The target is DNA polymerase V from Enterobacter.

Target sequence: MPRSYEIRAAFVEAIQQNQEGYICIRTSDFIASLRKKNWHFTQDDANAWIKQYQPDFADKTTDGSENRYWILRNMGRVF

Starting antibody Fv, numbered sequentially along each chain: VH: QVQLVQSGAEVKKPGASVKVSCKAFGYTFTDADIHWVRQAPGQGLEWVGWIDTEDGETNYAQKFQGRVTMTRDTSISTAYMELSRLRSDDTAVYYCARQKGIISPFDIWGQGTMVTVSS VL: DIQMTQSPSSVSASVGDRVTIACRASESVSVFLNWYQQRPGKAPQLLIYAINILQSGVPSRFSGSGSGTDFTLTINSLQPEDFATYYCQQSRTLPFTFGGGTKLEIK

All structures and binding changes here are computed predictions, not measurements.

Does heavy-chain A32H + I103M outperform the starting design in binding the target? A32 has no steady contact, while I103 rests against target I23, F57 and L72.

Prediction: Yes, it is predicted to bind better, and it becomes the parent. M103 keeps the same hydrophobic partners, and H32 grazes target R3, which gains a salt bridge to heavy-chain D33 and a hydrogen bond to the heavy-chain T30 backbone. A firmer hold on R3 may explain the gain, though neither substitution is tested alone.

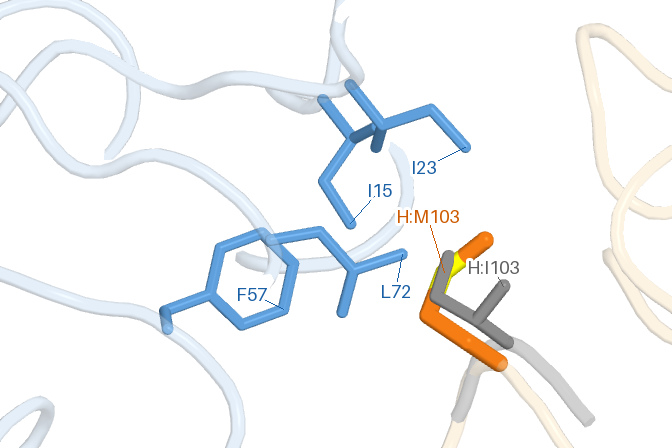
Heavy-chain I103M, with the old side chain gray, the new one orange, and target I15, I23, F57 and L72 blue. In every panel, a dashed line is a polar contact in that particular model; the text counts only contacts that most of the models share.

Is light-chain N52H + R92S a weaker or stronger partner than the parent? N52 lightly touches target R77, and R92 brushes target V12 and E13.

Prediction: Much weaker in the model. H52 skims target Q17 and M75, while S92 retains only a slight contact with V12. These small changes do not explain so large a loss.

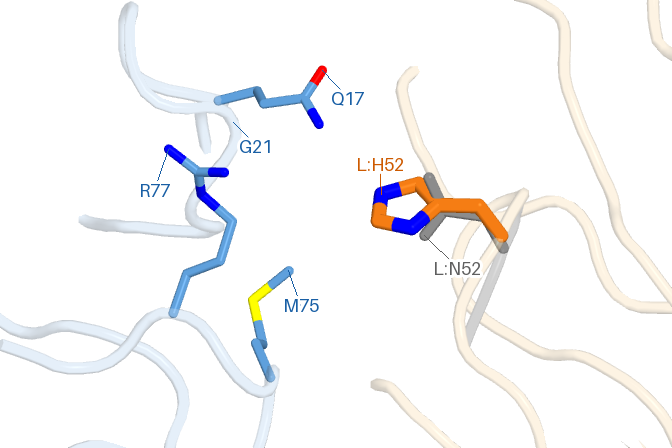
Light-chain N52H with target Q17, G21, M75 and R77.

Should I prioritize heavy-chain D33Q + E54D when choosing which binders to make? D33 forms salt bridges with target R3 and R8, and E54 lies against R3 and pairs with its charge.

Prediction: No, predicted binding falls sharply. Q33 only grazes target R8, and D54 target M1. The pose shifts, separating heavy-chain T30 and D52 from R3 and heavy-chain M103 from target F57. Neutralizing one acid and shortening another probably unravels the network around the arginines.

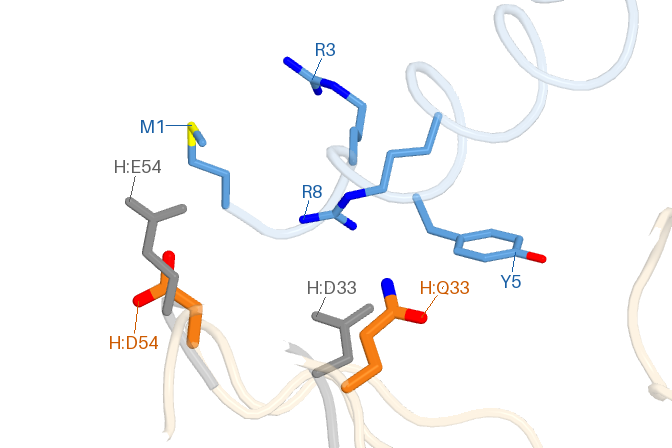
Heavy-chain D33Q + E54D with target M1, R3, Y5 and R8.

Is heavy-chain D52N + light-chain V31T a stronger binder? D52 makes salt bridges to target R3 and R8, and V31 sits against target Q17 and I23.

Prediction: No, it is expected to be far weaker. The model cannot place the antibody with confidence, so the new contacts are unknown. Losing the charge that serves both arginines is a plausible cause, although a more polar residue beside I23 could contribute.

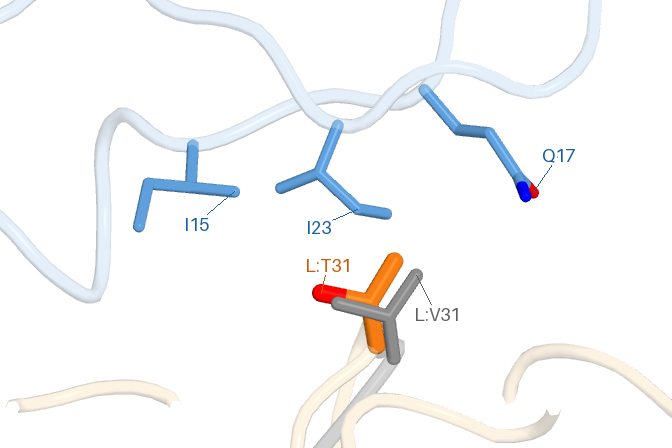
Light-chain V31T with target I15, Q17 and I23.

Is it fair to say that light-chain R92I + L94E outperforms the parent? R92 brushes target V12 and E13, while L94 leans on target Y5 and hydrogen-bonds to it through its own backbone.

Prediction: No, it is predicted to underperform badly. I92 settles against V12 and E94 still meets Y5, but the hydrogen bond disappears and light-chain V31 loses target I23. A charged glutamate may be a poor replacement for leucine against an aromatic ring.

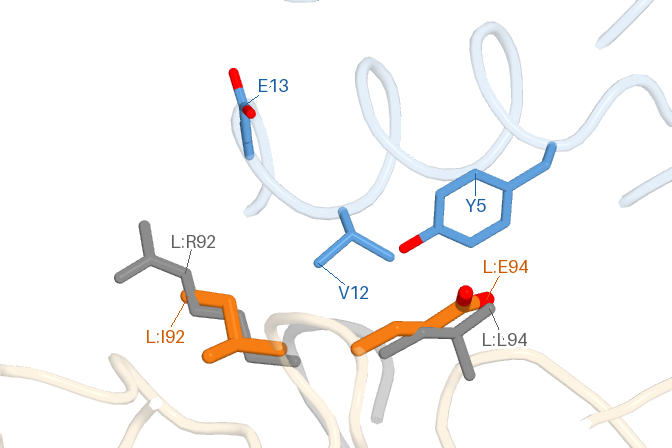
Light-chain R92I + L94E with target Y5, V12 and E13.

Is heavy-chain W50D + E57W + light-chain V31L a weaker or stronger partner? W50 rests on target Y5, E57 skims target S4 and Y5, and V31 contacts target Q17 and I23.

Prediction: Weaker, the model suggests. D50 has no steady contact, W57 lies against target M1 and P2, and L31 keeps valine's partners. Heavy-chain T30, D33 and D52 lose their bonds to target R3. The new packing apparently cannot repay the losses at Y5 and R3.

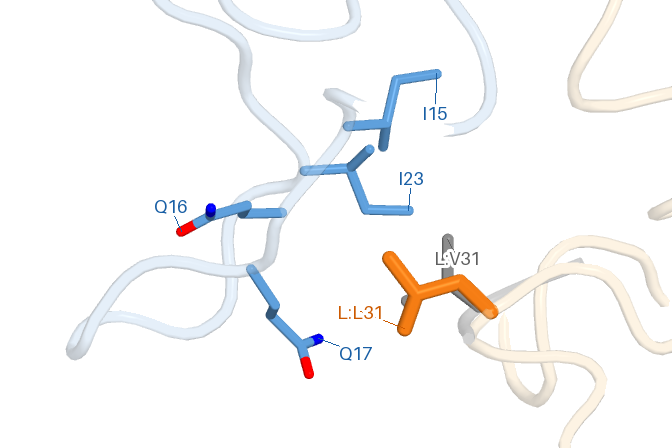
Light-chain V31L with target I15, Q16, Q17 and I23.

Does heavy-chain H32G + light-chain R92Y deserve priority? Both original residues make only glancing contacts, H32 with target R3 and R92 with target V12 and E13.

Prediction: Not particularly; computed binding is about unchanged, and the parent stays. Y92 packs against V12 and E13, while G32 makes no steady contact and R3 loses its bonds to heavy-chain T30 and D33. A gain on one chain may offset a loss on the other.

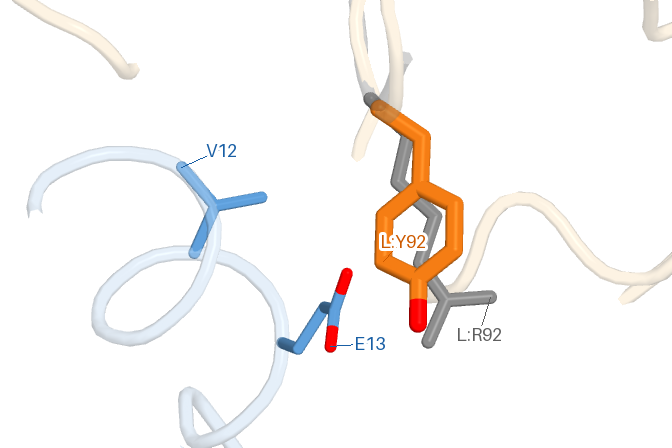
Light-chain R92Y with target V12 and E13.

Does heavy-chain E54D + light-chain F32E bind more strongly? E54 lies along target R3 in a salt bridge, and F32 covers target V12 and I15.

Prediction: No, modelled binding is much weaker. D54 has no steady partner, and E32 keeps only V12. Aspartate is probably too short to reach R3, and glutamate brings charge to a hydrophobic patch; either could be costly.

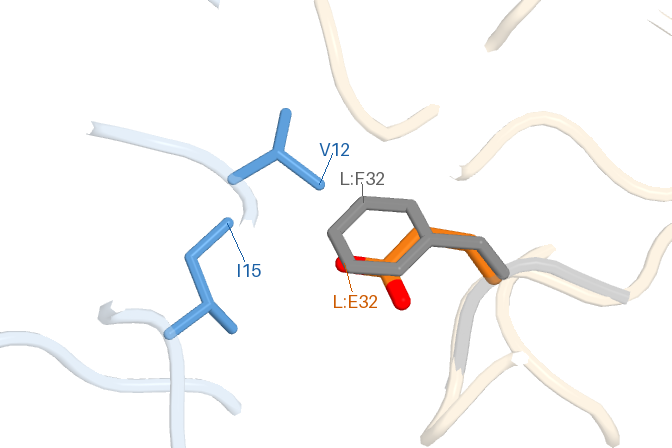
Light-chain F32E with target V12 and I15.

Does heavy-chain D33S + light-chain V31P outperform the parent? D33 pairs with target R3 and R8, and V31 rests against target Q17 and I23.

Prediction: No, its predicted binding falls far short. P31 meets target I15 and I23, but S33 has no steady contact, the pose moves, and heavy-chain D52 loses its salt bridge to R8. As with D33Q, removing this acid likely loosens the hold on the arginines.

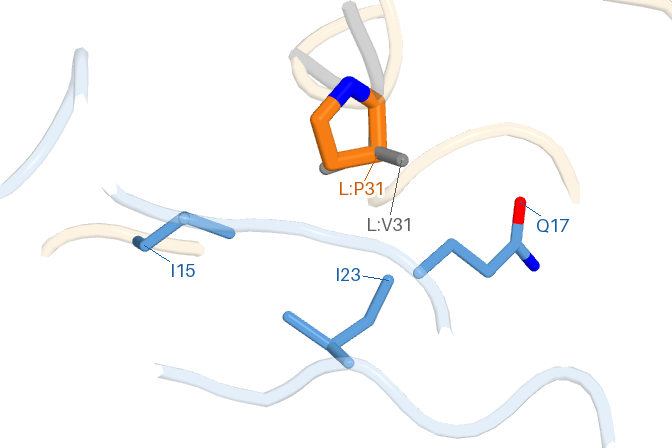
Light-chain V31P with target I15, Q17 and I23.

Is heavy-chain D31E + D52L + light-chain V31M a weaker or stronger partner? The D31 backbone hydrogen-bonds to target R3, D52 pairs with target R3 and R8, and V31 contacts target Q17 and I23.

Prediction: Far weaker, by the model's estimate. No reliable pose emerges, so there are no contacts to interpret. The variant containing D52N behaves similarly, which points toward the missing acid, but both also alter light-chain V31.

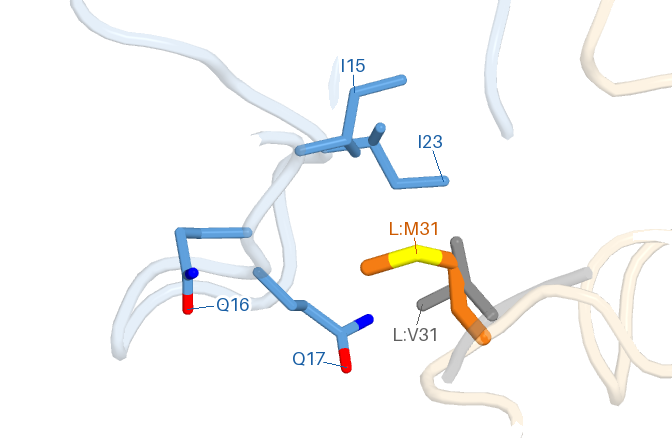
Light-chain V31M with target I15, Q16, Q17 and I23.

Should I prioritize heavy-chain D55S + M103I? D55 has no steady contact, and M103 nestles against target I23, F57 and L72.

Prediction: There is no particular reason to; expected binding is about the same, so the parent is kept. S55 also stays clear of the target, and I103 meets the same three residues. This patch seems to accept either hydrophobic side chain, hinting that heavy-chain A32H matters more in the first variant.

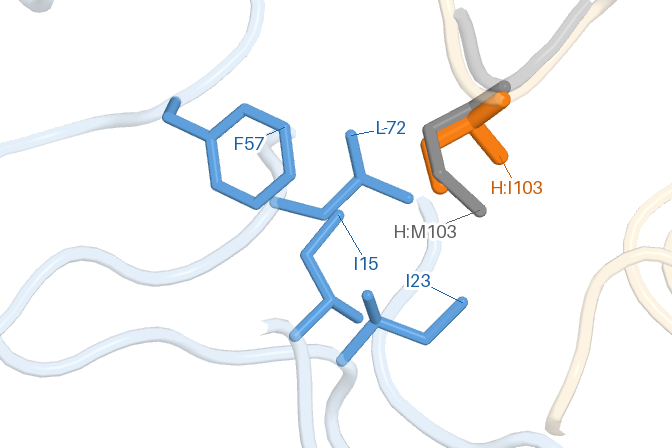
Heavy-chain M103I with target I15, I23, F57 and L72.

Is heavy-chain G101T + S104I a stronger binder? Both positions lie in the CDR-H3 loop, and neither original residue steadily touches the target.

Prediction: Yes, it is predicted to be stronger, and it becomes the parent. T101 and I104 both make light contact with target D56. These branched side chains may fill spare space and stiffen the loop, though their separate contributions are unknown.

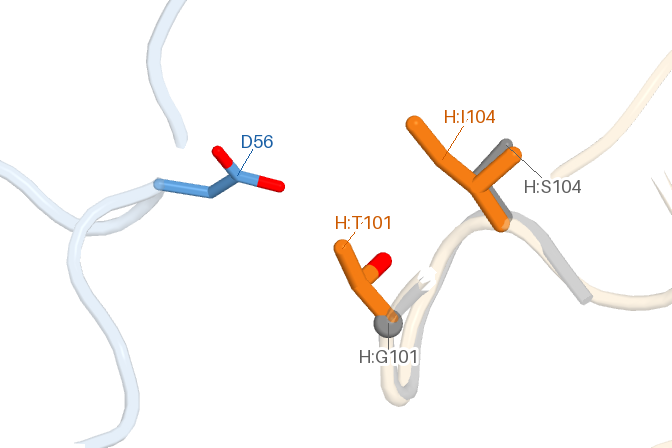
Heavy-chain G101T + S104I with target D56.

Does heavy-chain D33F + D52Y + light-chain V31A outperform this new parent? D33 and D52 each form salt bridges with target R3 and R8, while V31 lies against target Q17 and I23.

Prediction: No, it is computed to bind far worse, and its placement is uncertain. Replacing two acids with bulky rings probably deprives the arginines of their partners, and alanine offers I23 less surface.

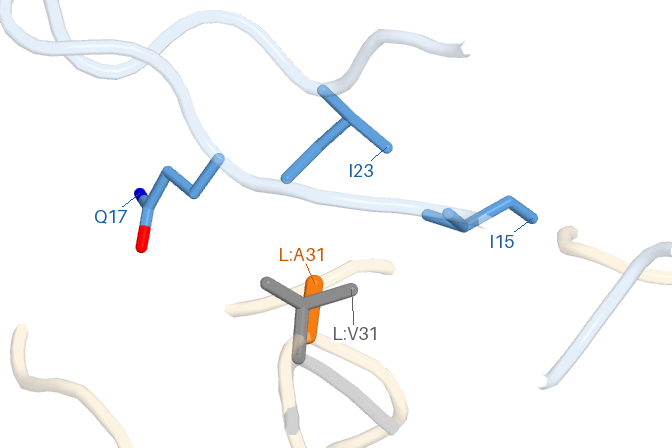
Light-chain V31A with target I15, Q17 and I23.

Is heavy-chain D31Q + Q99E + light-chain F32L a weaker or stronger partner? In the parent, D31 only grazes target R3, Q99 has no steady contact, and F32 covers target V12 and I15.

Prediction: Stronger in the model, and all three substitutions pass into the parent. Q31 rests on target Y53, hydrogen-bonds to the target Q52 backbone, and bonds to R3 through its own backbone. E99 forms a salt bridge with target R8. L32 keeps only V12, a contact that heavy-chain I102 loses.

Heavy-chain D33 and D52 release R8 and engage R3 more fully, joined by heavy-chain T53. Giving each arginine its own acidic partners may be the advantage, but no single substitution can take the credit.

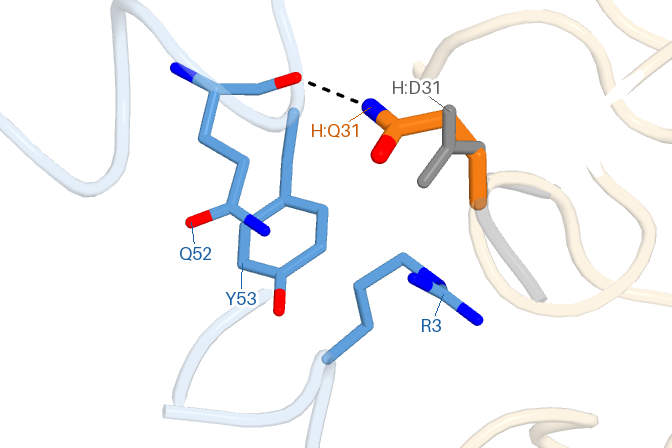
Heavy-chain D31Q with target R3, Q52 and Y53, the old binder overlaid on the new pose.

Should heavy-chain E54R + light-chain L32I be a priority? E54 has a salt bridge to target R3 and a hydrogen bond to target Y53, and L32 sits against target V12.

Prediction: No, predicted binding drops steeply. R54 bonds to Y53 and lies against it but cannot pair with R3, while I32 merely skims target V12 and I15. Heavy-chain I102 regains V12, but heavy-chain Q31 loses target Q52, and heavy-chain D33 and D52 each lose a contact with R3. Positive charge beside R3 probably disrupts its acidic surroundings.

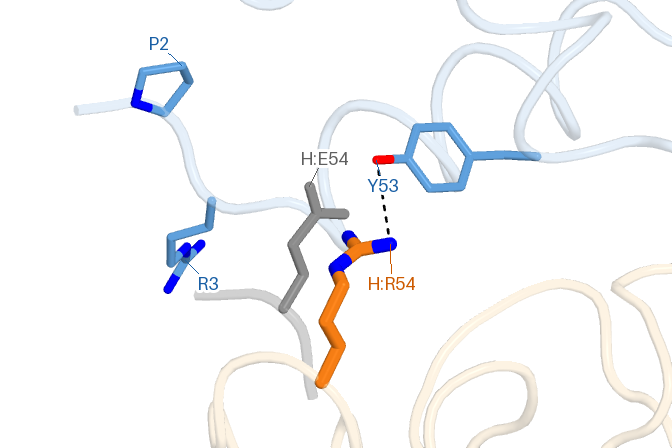
Heavy-chain E54R with target P2, R3 and Y53.

Is heavy-chain Q31L + light-chain Y49L a stronger binder? Q31 hydrogen-bonds with target R3 and Q52 and rests on target Y53, while the framework residue Y49 brushes target N74.

Prediction: No, it is expected to be weaker. L31 only grazes those three partners and L49 has no steady contact, although heavy-chain I102 regains target V12. Leucine lacks glutamine's amide, so lost hydrogen bonding is a likely cause.

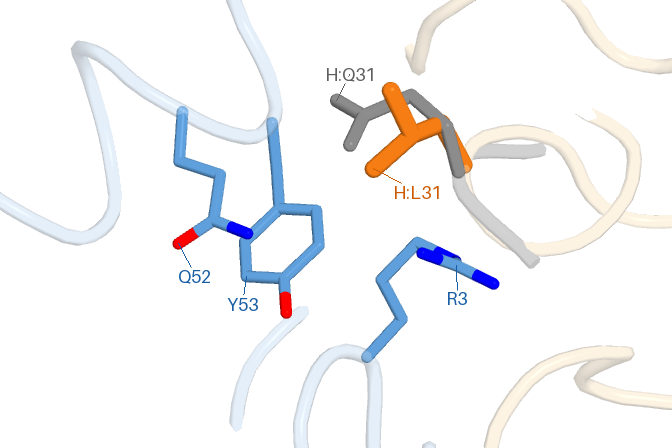
Heavy-chain Q31L with target R3, Q52 and Y53.

Is it fair to say that heavy-chain I102T + M103N outperforms the parent? I102 fits against target R8, F11 and Q54, with a backbone hydrogen bond to Q54, and M103 contacts target I23, F57 and L72.

Prediction: No, modelled binding is far poorer. T102 has just a hydrogen bond to Q54, and N103 keeps only L72. Light-chain R92 gains packing with target V12, but heavy-chain Q31, D52 and D55 lose contacts with target Q52, R3 and P2, respectively. Small polar side chains probably cannot cover this hydrophobic surface.

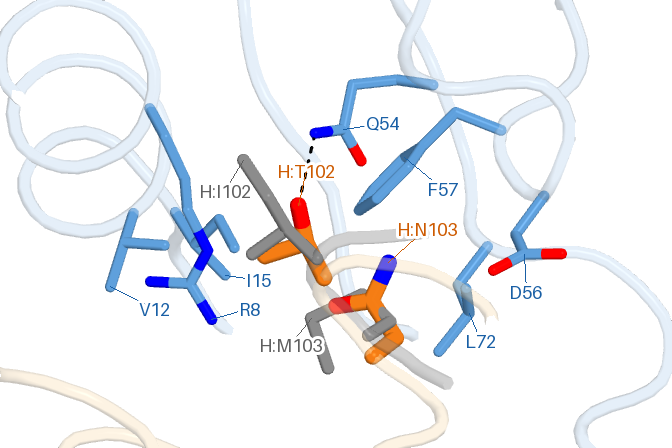
Heavy-chain I102T + M103N with target residues including R8, Q54, F57 and L72.

Which design comes out best overall?

It carries heavy-chain D31Q + A32H + Q99E + G101T + I103M + S104I and light-chain F32L. It is predicted to bind far better than the starting design, with a confidently modelled interface.

Its sequence: VH: QVQLVQSGAEVKKPGASVKVSCKAFGYTFTQHDIHWVRQAPGQGLEWVGWIDTEDGETNYAQKFQGRVTMTRDTSISTAYMELSRLRSDDTAVYYCAREKTIMIPFDIWGQGTMVTVSS VL: DIQMTQSPSSVSASVGDRVTIACRASESVSVLLNWYQQRPGKAPQLLIYAINILQSGVPSRFSGSGSGTDFTLTINSLQPEDFATYYCQQSRTLPFTFGGGTKLEIK

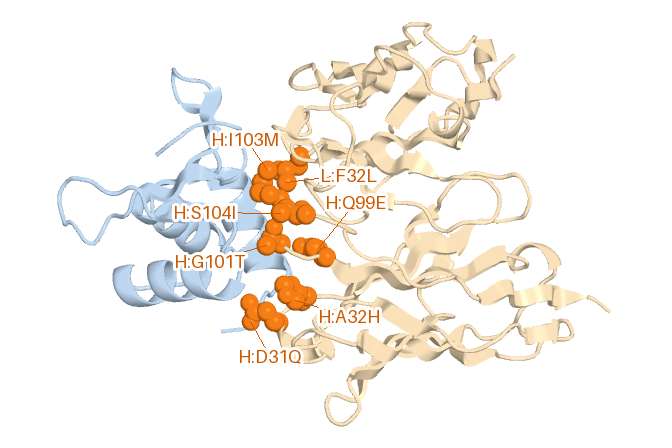
The final complex, with the target pale blue, the binder pale orange, and side chains that differ from the start as orange spheres.

What does this target want from a binder?

The predictions favor acids facing its arginines: heavy-chain D33, D52 and E54 around target R3, and heavy-chain E99 at target R8. Beside them, a hydrogen-bonding glutamine at heavy-chain 31 suits target Q52 and Y53.

They also favor hydrophobic coverage, with heavy-chain I102 against target F11 and methionine or isoleucine at heavy-chain 103 against target I23, F57 and L72. Branched heavy-chain T101 and I104 flank this pair and meet target D56. Nonpolar light-chain V31, L32, I53 and L94 cover target I23, V12, M75 and Y5, respectively.

Although every variant combines substitutions, the predictions argue against neutralizing heavy-chain D33 or D52, shortening heavy-chain E54 or reversing its charge, placing acids at light-chain 32 or 94, and making heavy-chain 102 and 103 polar.